# Mutating a minibinder against an ABM domain-containing protein

The target is an ABM domain-containing protein from the Terrabacteria group.

Target sequence: MSVVKINAITVPEGKGADLEARFVGRDHDVEQQPGFESFQLLRPTAGGSRYFVVSTWVDEDAYQAWRTGQAGARHGGGNPVATGAELLEFETVTL

Starting binder: SYREEVERTAEEYIREFGITDPELRRLAYLAAVRKVRDGDEDAFLDFIVAYSMGMNYEGARKSYAKAGMSSEKVDRLFSEAESLAREIEELQ

Here is the predicted structure of the unmutated complex.
Amino acid sequence: MSVVKINAITVPEGKGADLEARFVGRDHDVEQQPGFESFQLLRPTAGGSRYFVVSTWVDEDAYQAWRTGQAGARHGGGNPVATGAELLEFETVTL
Amino acid sequence: SYREEVERTAEEYIREFGITDPELRRLAYLAAVRKVRDGDEDAFLDFIVAYSMGMNYEGARKSYAKAGMSSEKVDRLFSEAESLAREIEELQ
């Protein structure tokens, strides 16, 4: 069952385009990780103001193997309300 | 002081993103050094990318090289960030 991980990022006013350019020019190492499926950067247009960095993995174990190797994400839920980032985690439901 | 300002800046990133991983701590210090020493107000954007993508130390070096930063400057920044992070760890 595919899993989806979303880093919801608060970006300082006026810095959205600069952030986007940095993601465009980024190293693509994550895309070579076992079990990686896809990556998206979502710009807010309505309903909210945060950018979403969305990654999809074949399962939770694949995500954890990658994250444990360079593991920022296993602590992402620690301070979501007042912080620059919040990690949201999902399982894909087959329709 | 310079060290204290770097520490405050880096520890804000570390607290804000809930970081416990040593590699990401080093990258937070790198961004803090760039901001405090070089006046690079956008250094935190590179940190956000690194955090979001799970970049390791080597991946961050590649990204800085792609941005046109000379290998000498990258080496100095990484060395200084490593040194400061180590000093602060020893005080904790």

All structures and binding outcomes here are computed predictions, and none has been checked by experiment.

## 1. V49->E

Mutating V49->E in binder helix 3 is predicted to weaken binding severely. The valine rests against target R22 and F23, whereas the glutamate variant cannot be placed reliably on the target. Pairing an acid with R22 may look attractive, but the cost of burying a charge beside F23 probably dominates. The starting design remains the template.

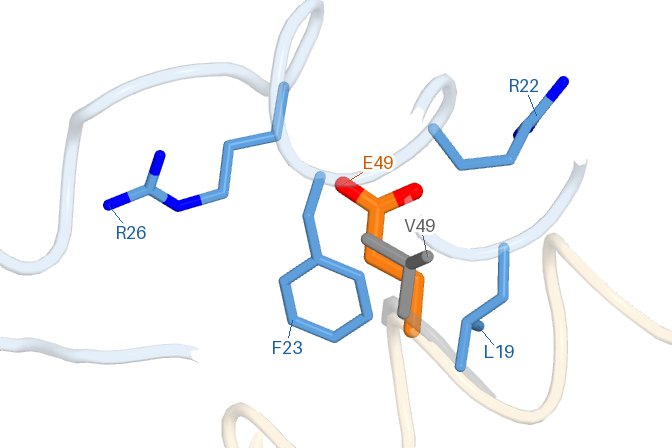
V49->E, with the old side chain in gray, the new one in orange, and target L19, R22, F23 and R26 in blue. Here and below, any dashes link polar atoms that lie close in one sampled model; a bond that most other predictions lack is treated as absent in the text.

## 2. I19->V

The loop mutation I19->V underperforms in silico. Neither side chain keeps a contact with the target, yet the binder shifts. Its F17 moves from target G84 and A85 to P12, and its D42 loses a salt bridge to target K15, with new contacts elsewhere apparently failing to compensate. I19 may help position the interface from within the binder, and it stays.

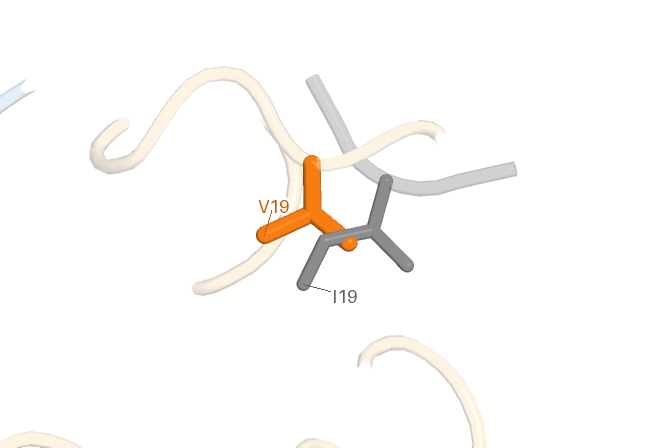
I19->V, with the old binder overlaid on the new pose and no target residue near enough to draw.

## 3. I19->Q, D21->M, M53->L

With I19->Q, D21->M and M53->L together, predicted affinity decreases sharply. Binder M21 packs against target A71, while L53 keeps the methionine's contacts with target F23, R26 and F39 but misses V30. Q19 has no lasting partner, and again the binder shifts and its F17 leaves target A85. That repetition makes position 19 a suspect, although the three effects cannot be separated. The template is unchanged.

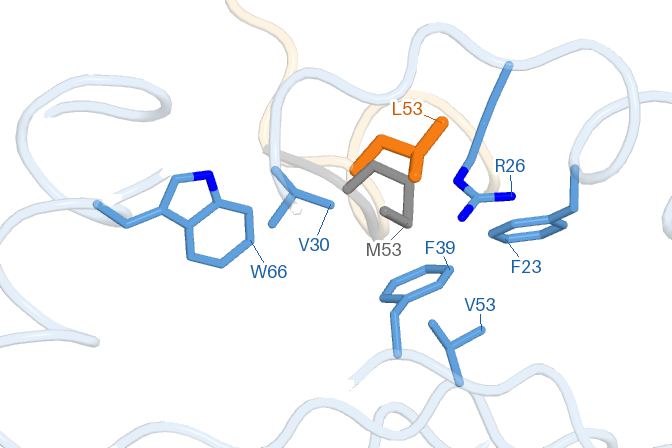
M53->L among target F23, R26, V30, F39, V53 and W66.

## 4. K66->Y

In helix 4, K66->Y is predicted to impair binding. The lysine only grazes target G25, R26 and D27, and the tyrosine holds no contact at all. The binder repositions, adding packing from its D46 to target R22 and a hydrogen bond from its S52 backbone to target N7. Despite those gains, a flexible cation may suit the area around the acidic D27 better than a ring. The mutation is dropped.

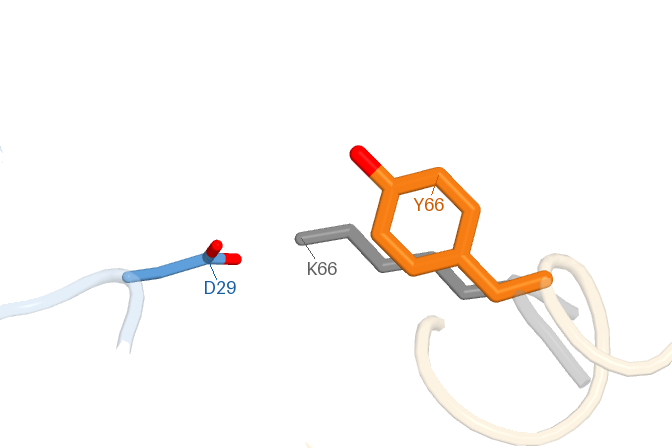
K66->Y near target D29, with the old binder overlaid on the new pose.

## 5. S63->Y

S63->Y, also in helix 4, is predicted to strengthen binding. The serine has no consistent partner, and the tyrosine just brushes target R22. A larger side chain could help cover the edge of the interface, but so light a contact does not really explain the gain. This variant becomes the template.

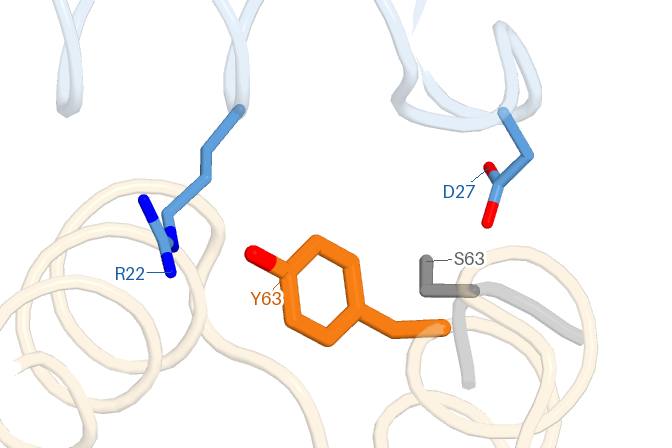
S63->Y beside target R22 and D27.

## 6. F17->Y, F44->Y, L45->F

Combining F17->Y, F44->Y and L45->F is predicted to weaken binding greatly. In the template, F17 lies against target G84 and A85, F44 against target P12, and L45 against target K15, D18 and R22. The variant has no dependable binding mode. Each swap looks conservative, but added hydroxyls and a bulkier ring may not fit surfaces that are already packed. No single mutation can be blamed, and none is kept.

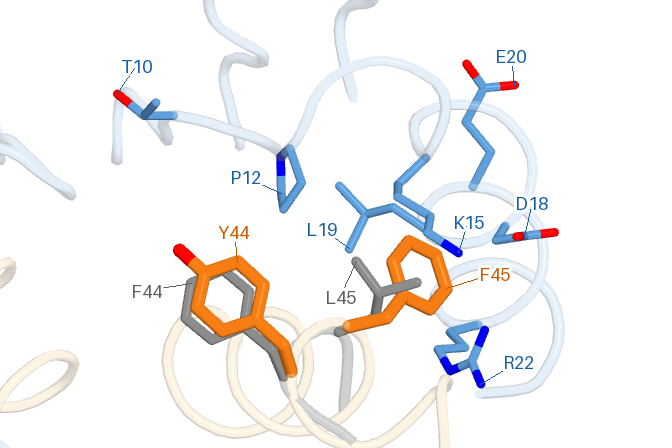
L45->F and F44->Y, overlaid on the earlier pose, near target P12, K15, D18, L19 and R22.

## 7. S52->T, K66->R, A67->M

The variant carrying S52->T, K66->R and A67->M outperforms the template in silico. Where binder S52 touched target F23 and V53, T52 touches N7, I9 and V53. Binder R66 trades the lysine's hydrogen bond to the target R26 backbone for a salt bridge with D27, and M67 reaches target G25, which alanine did not.

Elsewhere, binder E16 gains a backbone hydrogen bond with target A85 and D42 a salt bridge with target R22, while M53 lets go of target V30. Both fuller packing and charge pairing could contribute, so the credit belongs to the set. All three mutations enter the template.

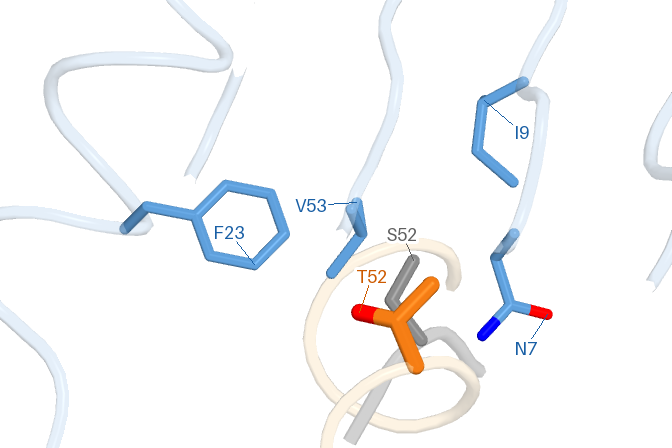
S52->T with target N7, I9, F23 and V53.

## 8. G59->Q

G59->Q leaves predicted affinity about where it was. The helix 4 glycine only skims target D27, while the glutamine hydrogen-bonds to target Q70. Other contacts appear, including binder Y51 on target I9, but the recently gained E16 and D42 interactions disappear, as does binder L45 packing on target L19. Gains and losses seem to cancel, and the template keeps G59.

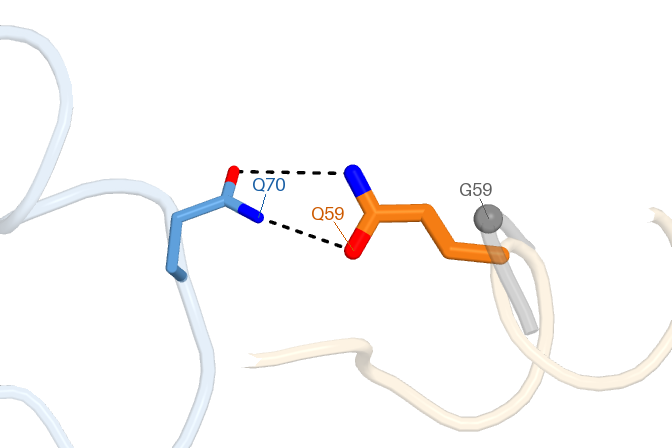
G59->Q next to target Q70.

## 9. G54->N

Predicted affinity increases with G54->N, in the loop after helix 3. The glycine makes only glancing contact around target W66 and R67. The asparagine packs against both and hydrogen-bonds to their backbone, although binder M53 loses its contact with target F23. A short amide appears well suited to the main-chain groups available here. N54 is carried forward.

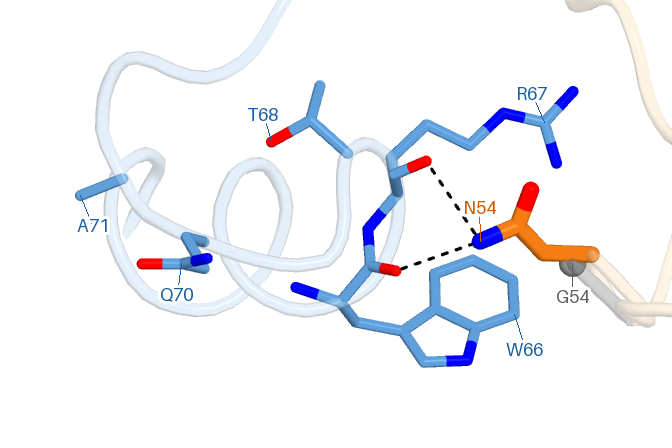
G54->N alongside target W66, R67, T68, Q70 and A71.

## 10. E16->A, I19->V, Y64->L

Together, E16->A, I19->V and Y64->L underperform by a wide margin in silico. The binder shifts, and position 16 exchanges a backbone hydrogen bond with target G84 for packing on P12. Binder F17 slides from target A85 to P12, F44 loses that proline, and L45 loses target K15. Positions 19 and 64 have no stable target contacts before or after. The F17 movement resembles that with I19->V alone, which probably accounts for part of the damage. The template stands.

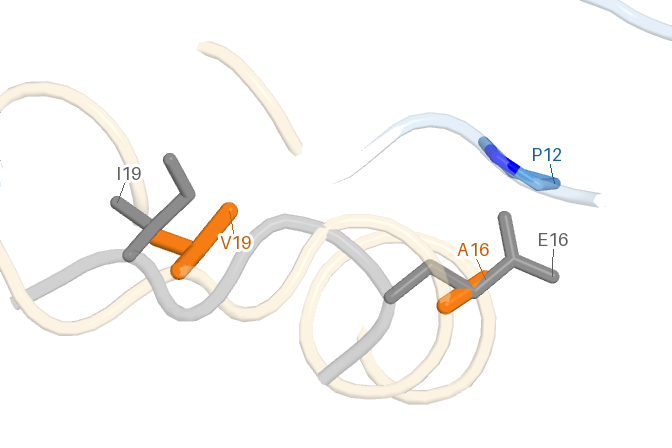
E16->A and I19->V with target P12, the old binder overlaid on the new pose.

## 11. L45->R, Y51->S, M53->V

The helix 3 mutations L45->R, Y51->S and M53->V are predicted to impair binding heavily. In the template, L45 nestles among target K15, D18, L19 and R22, the Y51 backbone hydrogen-bonds to target R67, and M53 leans on target R26 and F39. No convincing complex emerges for the variant. Putting arginine between two basic residues while shrinking two other side chains plausibly undermines this face of the helix. All three are discarded.

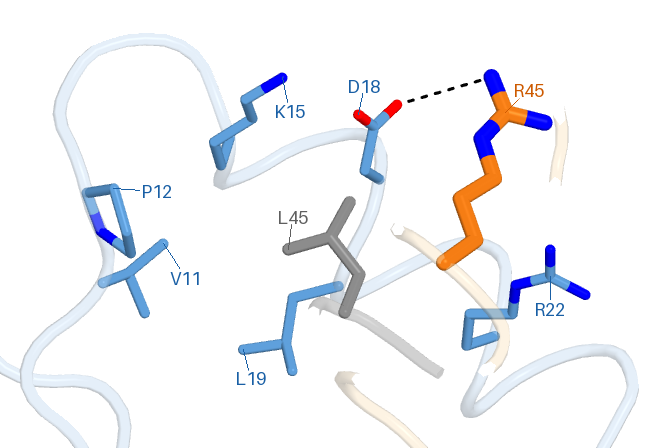
L45->R among target V11, P12, K15, D18, L19 and R22.

## 12. E41->D

E41->D makes no appreciable difference to predicted binding. This binder loop position does not engage the target with either residue, and the swap preserves the charge, so there is probably little for it to disturb. The template retains E41.

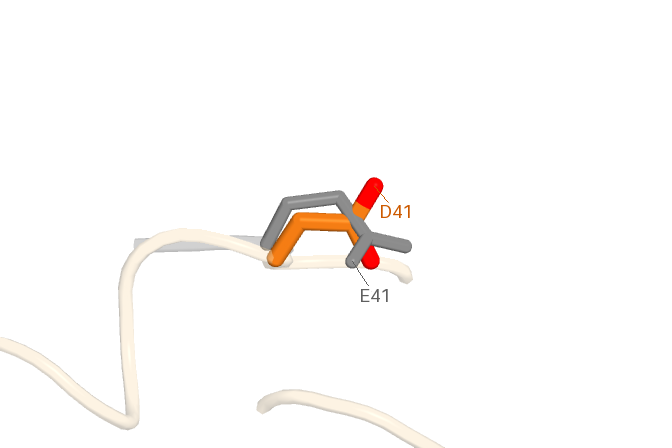
E41->D, with no target residue close enough to show.

## 13. D46->I

Predicted affinity decreases steeply with D46->I. The binder's aspartate both packs against target R22 and forms a salt bridge with it, and with isoleucine the binder's placement becomes uncertain. A branched hydrocarbon cannot balance the arginine's charge, which suggests that this pairing helps anchor helix 3. D46 stays.

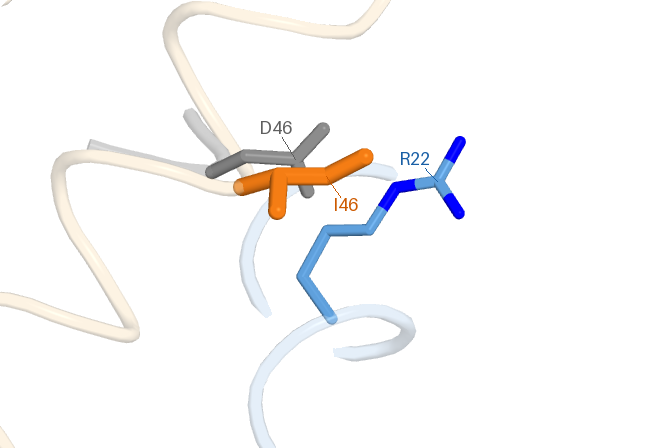
D46->I facing target R22.

## 14. E16->V

In helix 1, E16->V performs on a par with the template in silico. The backbone hydrogen bond to target G84 gives way to packing on the same residue, and binder I48 picks up target F23. The glutamate's charge therefore seems dispensable, but valine offers no clear advantage and is not adopted.

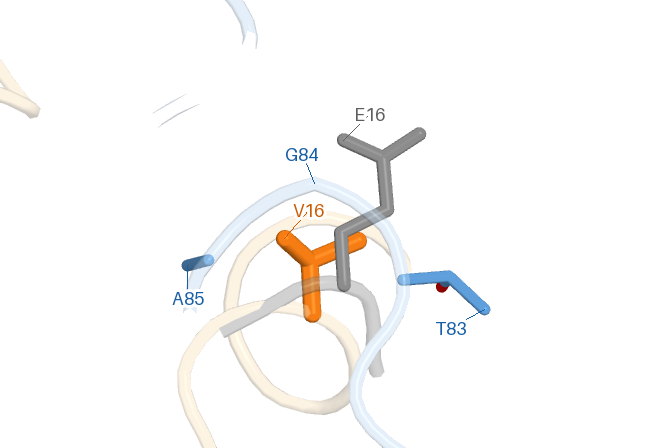
E16->V near target T83, G84 and A85.

## 15. F44->Y

On its own, F44->Y leaves predicted binding essentially unchanged. Either ring sits against target P12, a common pairing of aromatic and proline. This points toward F17->Y, L45->F or the combination as the trouble in variant 6, though the template has changed since then. F44 is retained.

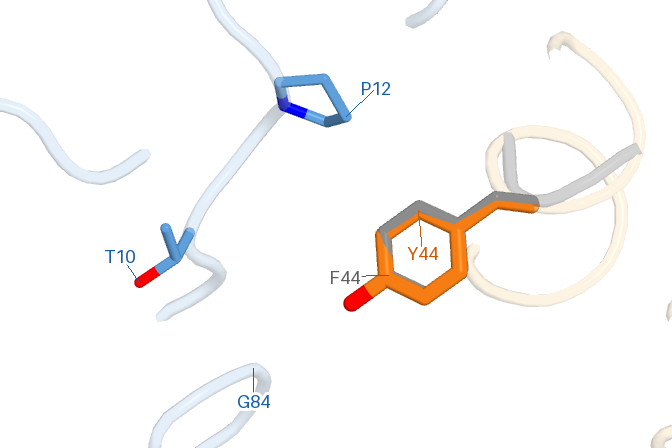
F44->Y with target T10, P12 and G84.

## 16. Y51->F, N54->Q, Y63->F

The set Y51->F, N54->Q and Y63->F is predicted to weaken binding. Binder Q54 still touches target W66 but lacks the asparagine's hydrogen bonds to the W66 and R67 backbone. Position 51 swaps its own backbone bond to target R67 for packing on A85, while F63 meets target R26 as the tyrosine did. Binder D42 also loses its salt bridge to target K15, and L45 its contact with target R22. The longer amide may fit poorly, but this variant does not isolate it. None of the three is kept.

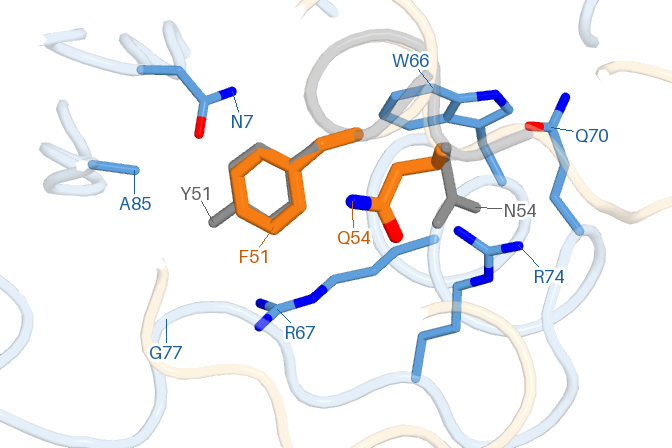
N54->Q and Y51->F near target N7, W66, R67, Q70 and A85.

## The resulting design and what the target favors

The best design is variant 9, which carries S52->T, G54->N, S63->Y, K66->R and A67->M. It is predicted to bind far better than the starting binder, with a confidently modelled interface.

Final sequence: SYREEVERTAEEYIREFGITDPELRRLAYLAAVRKVRDGDEDAFLDFIVAYTMNMNYEGARKYYARMGMSSEKVDRLFSEAESLAREIEELQ

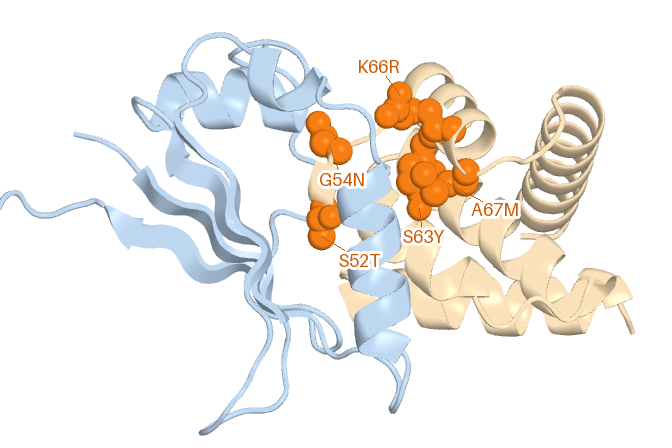
The final complex, with the target in pale blue, the binder in pale orange, and side chains that differ from the start as orange spheres.

The predictions favor a largely nonpolar face on binder helix 3. L45, I48, V49, T52 and M53 cover target I9, L19, F23, F39 and V53, along with neighbors such as R22 and R26. Beside that patch they favor acids, with binder D42 pairing with target K15 and R22, and D46 with R22.

Around this core, the models favor aromatic rings at binder 17 and 44, against target A85 and P12, with either phenylalanine or tyrosine at 44. Asparagine at 54 supplies hydrogen bonds to the backbone of target W66 and R67. On helix 4, the large side chains of Y63, R66 and M67 cover target G25 to D27, and K62 pairs with target D29, although R66 and M67 were only introduced together with T52.

The predictions argue against a charge at binder 49, a hydrophobic replacement for D46 and tyrosine at 66. Changes to L45 also look risky, though that evidence comes from combined mutations. Binder I19 is best left alone even without a target contact, since every variant that alters it shifts the pose and underperforms in silico.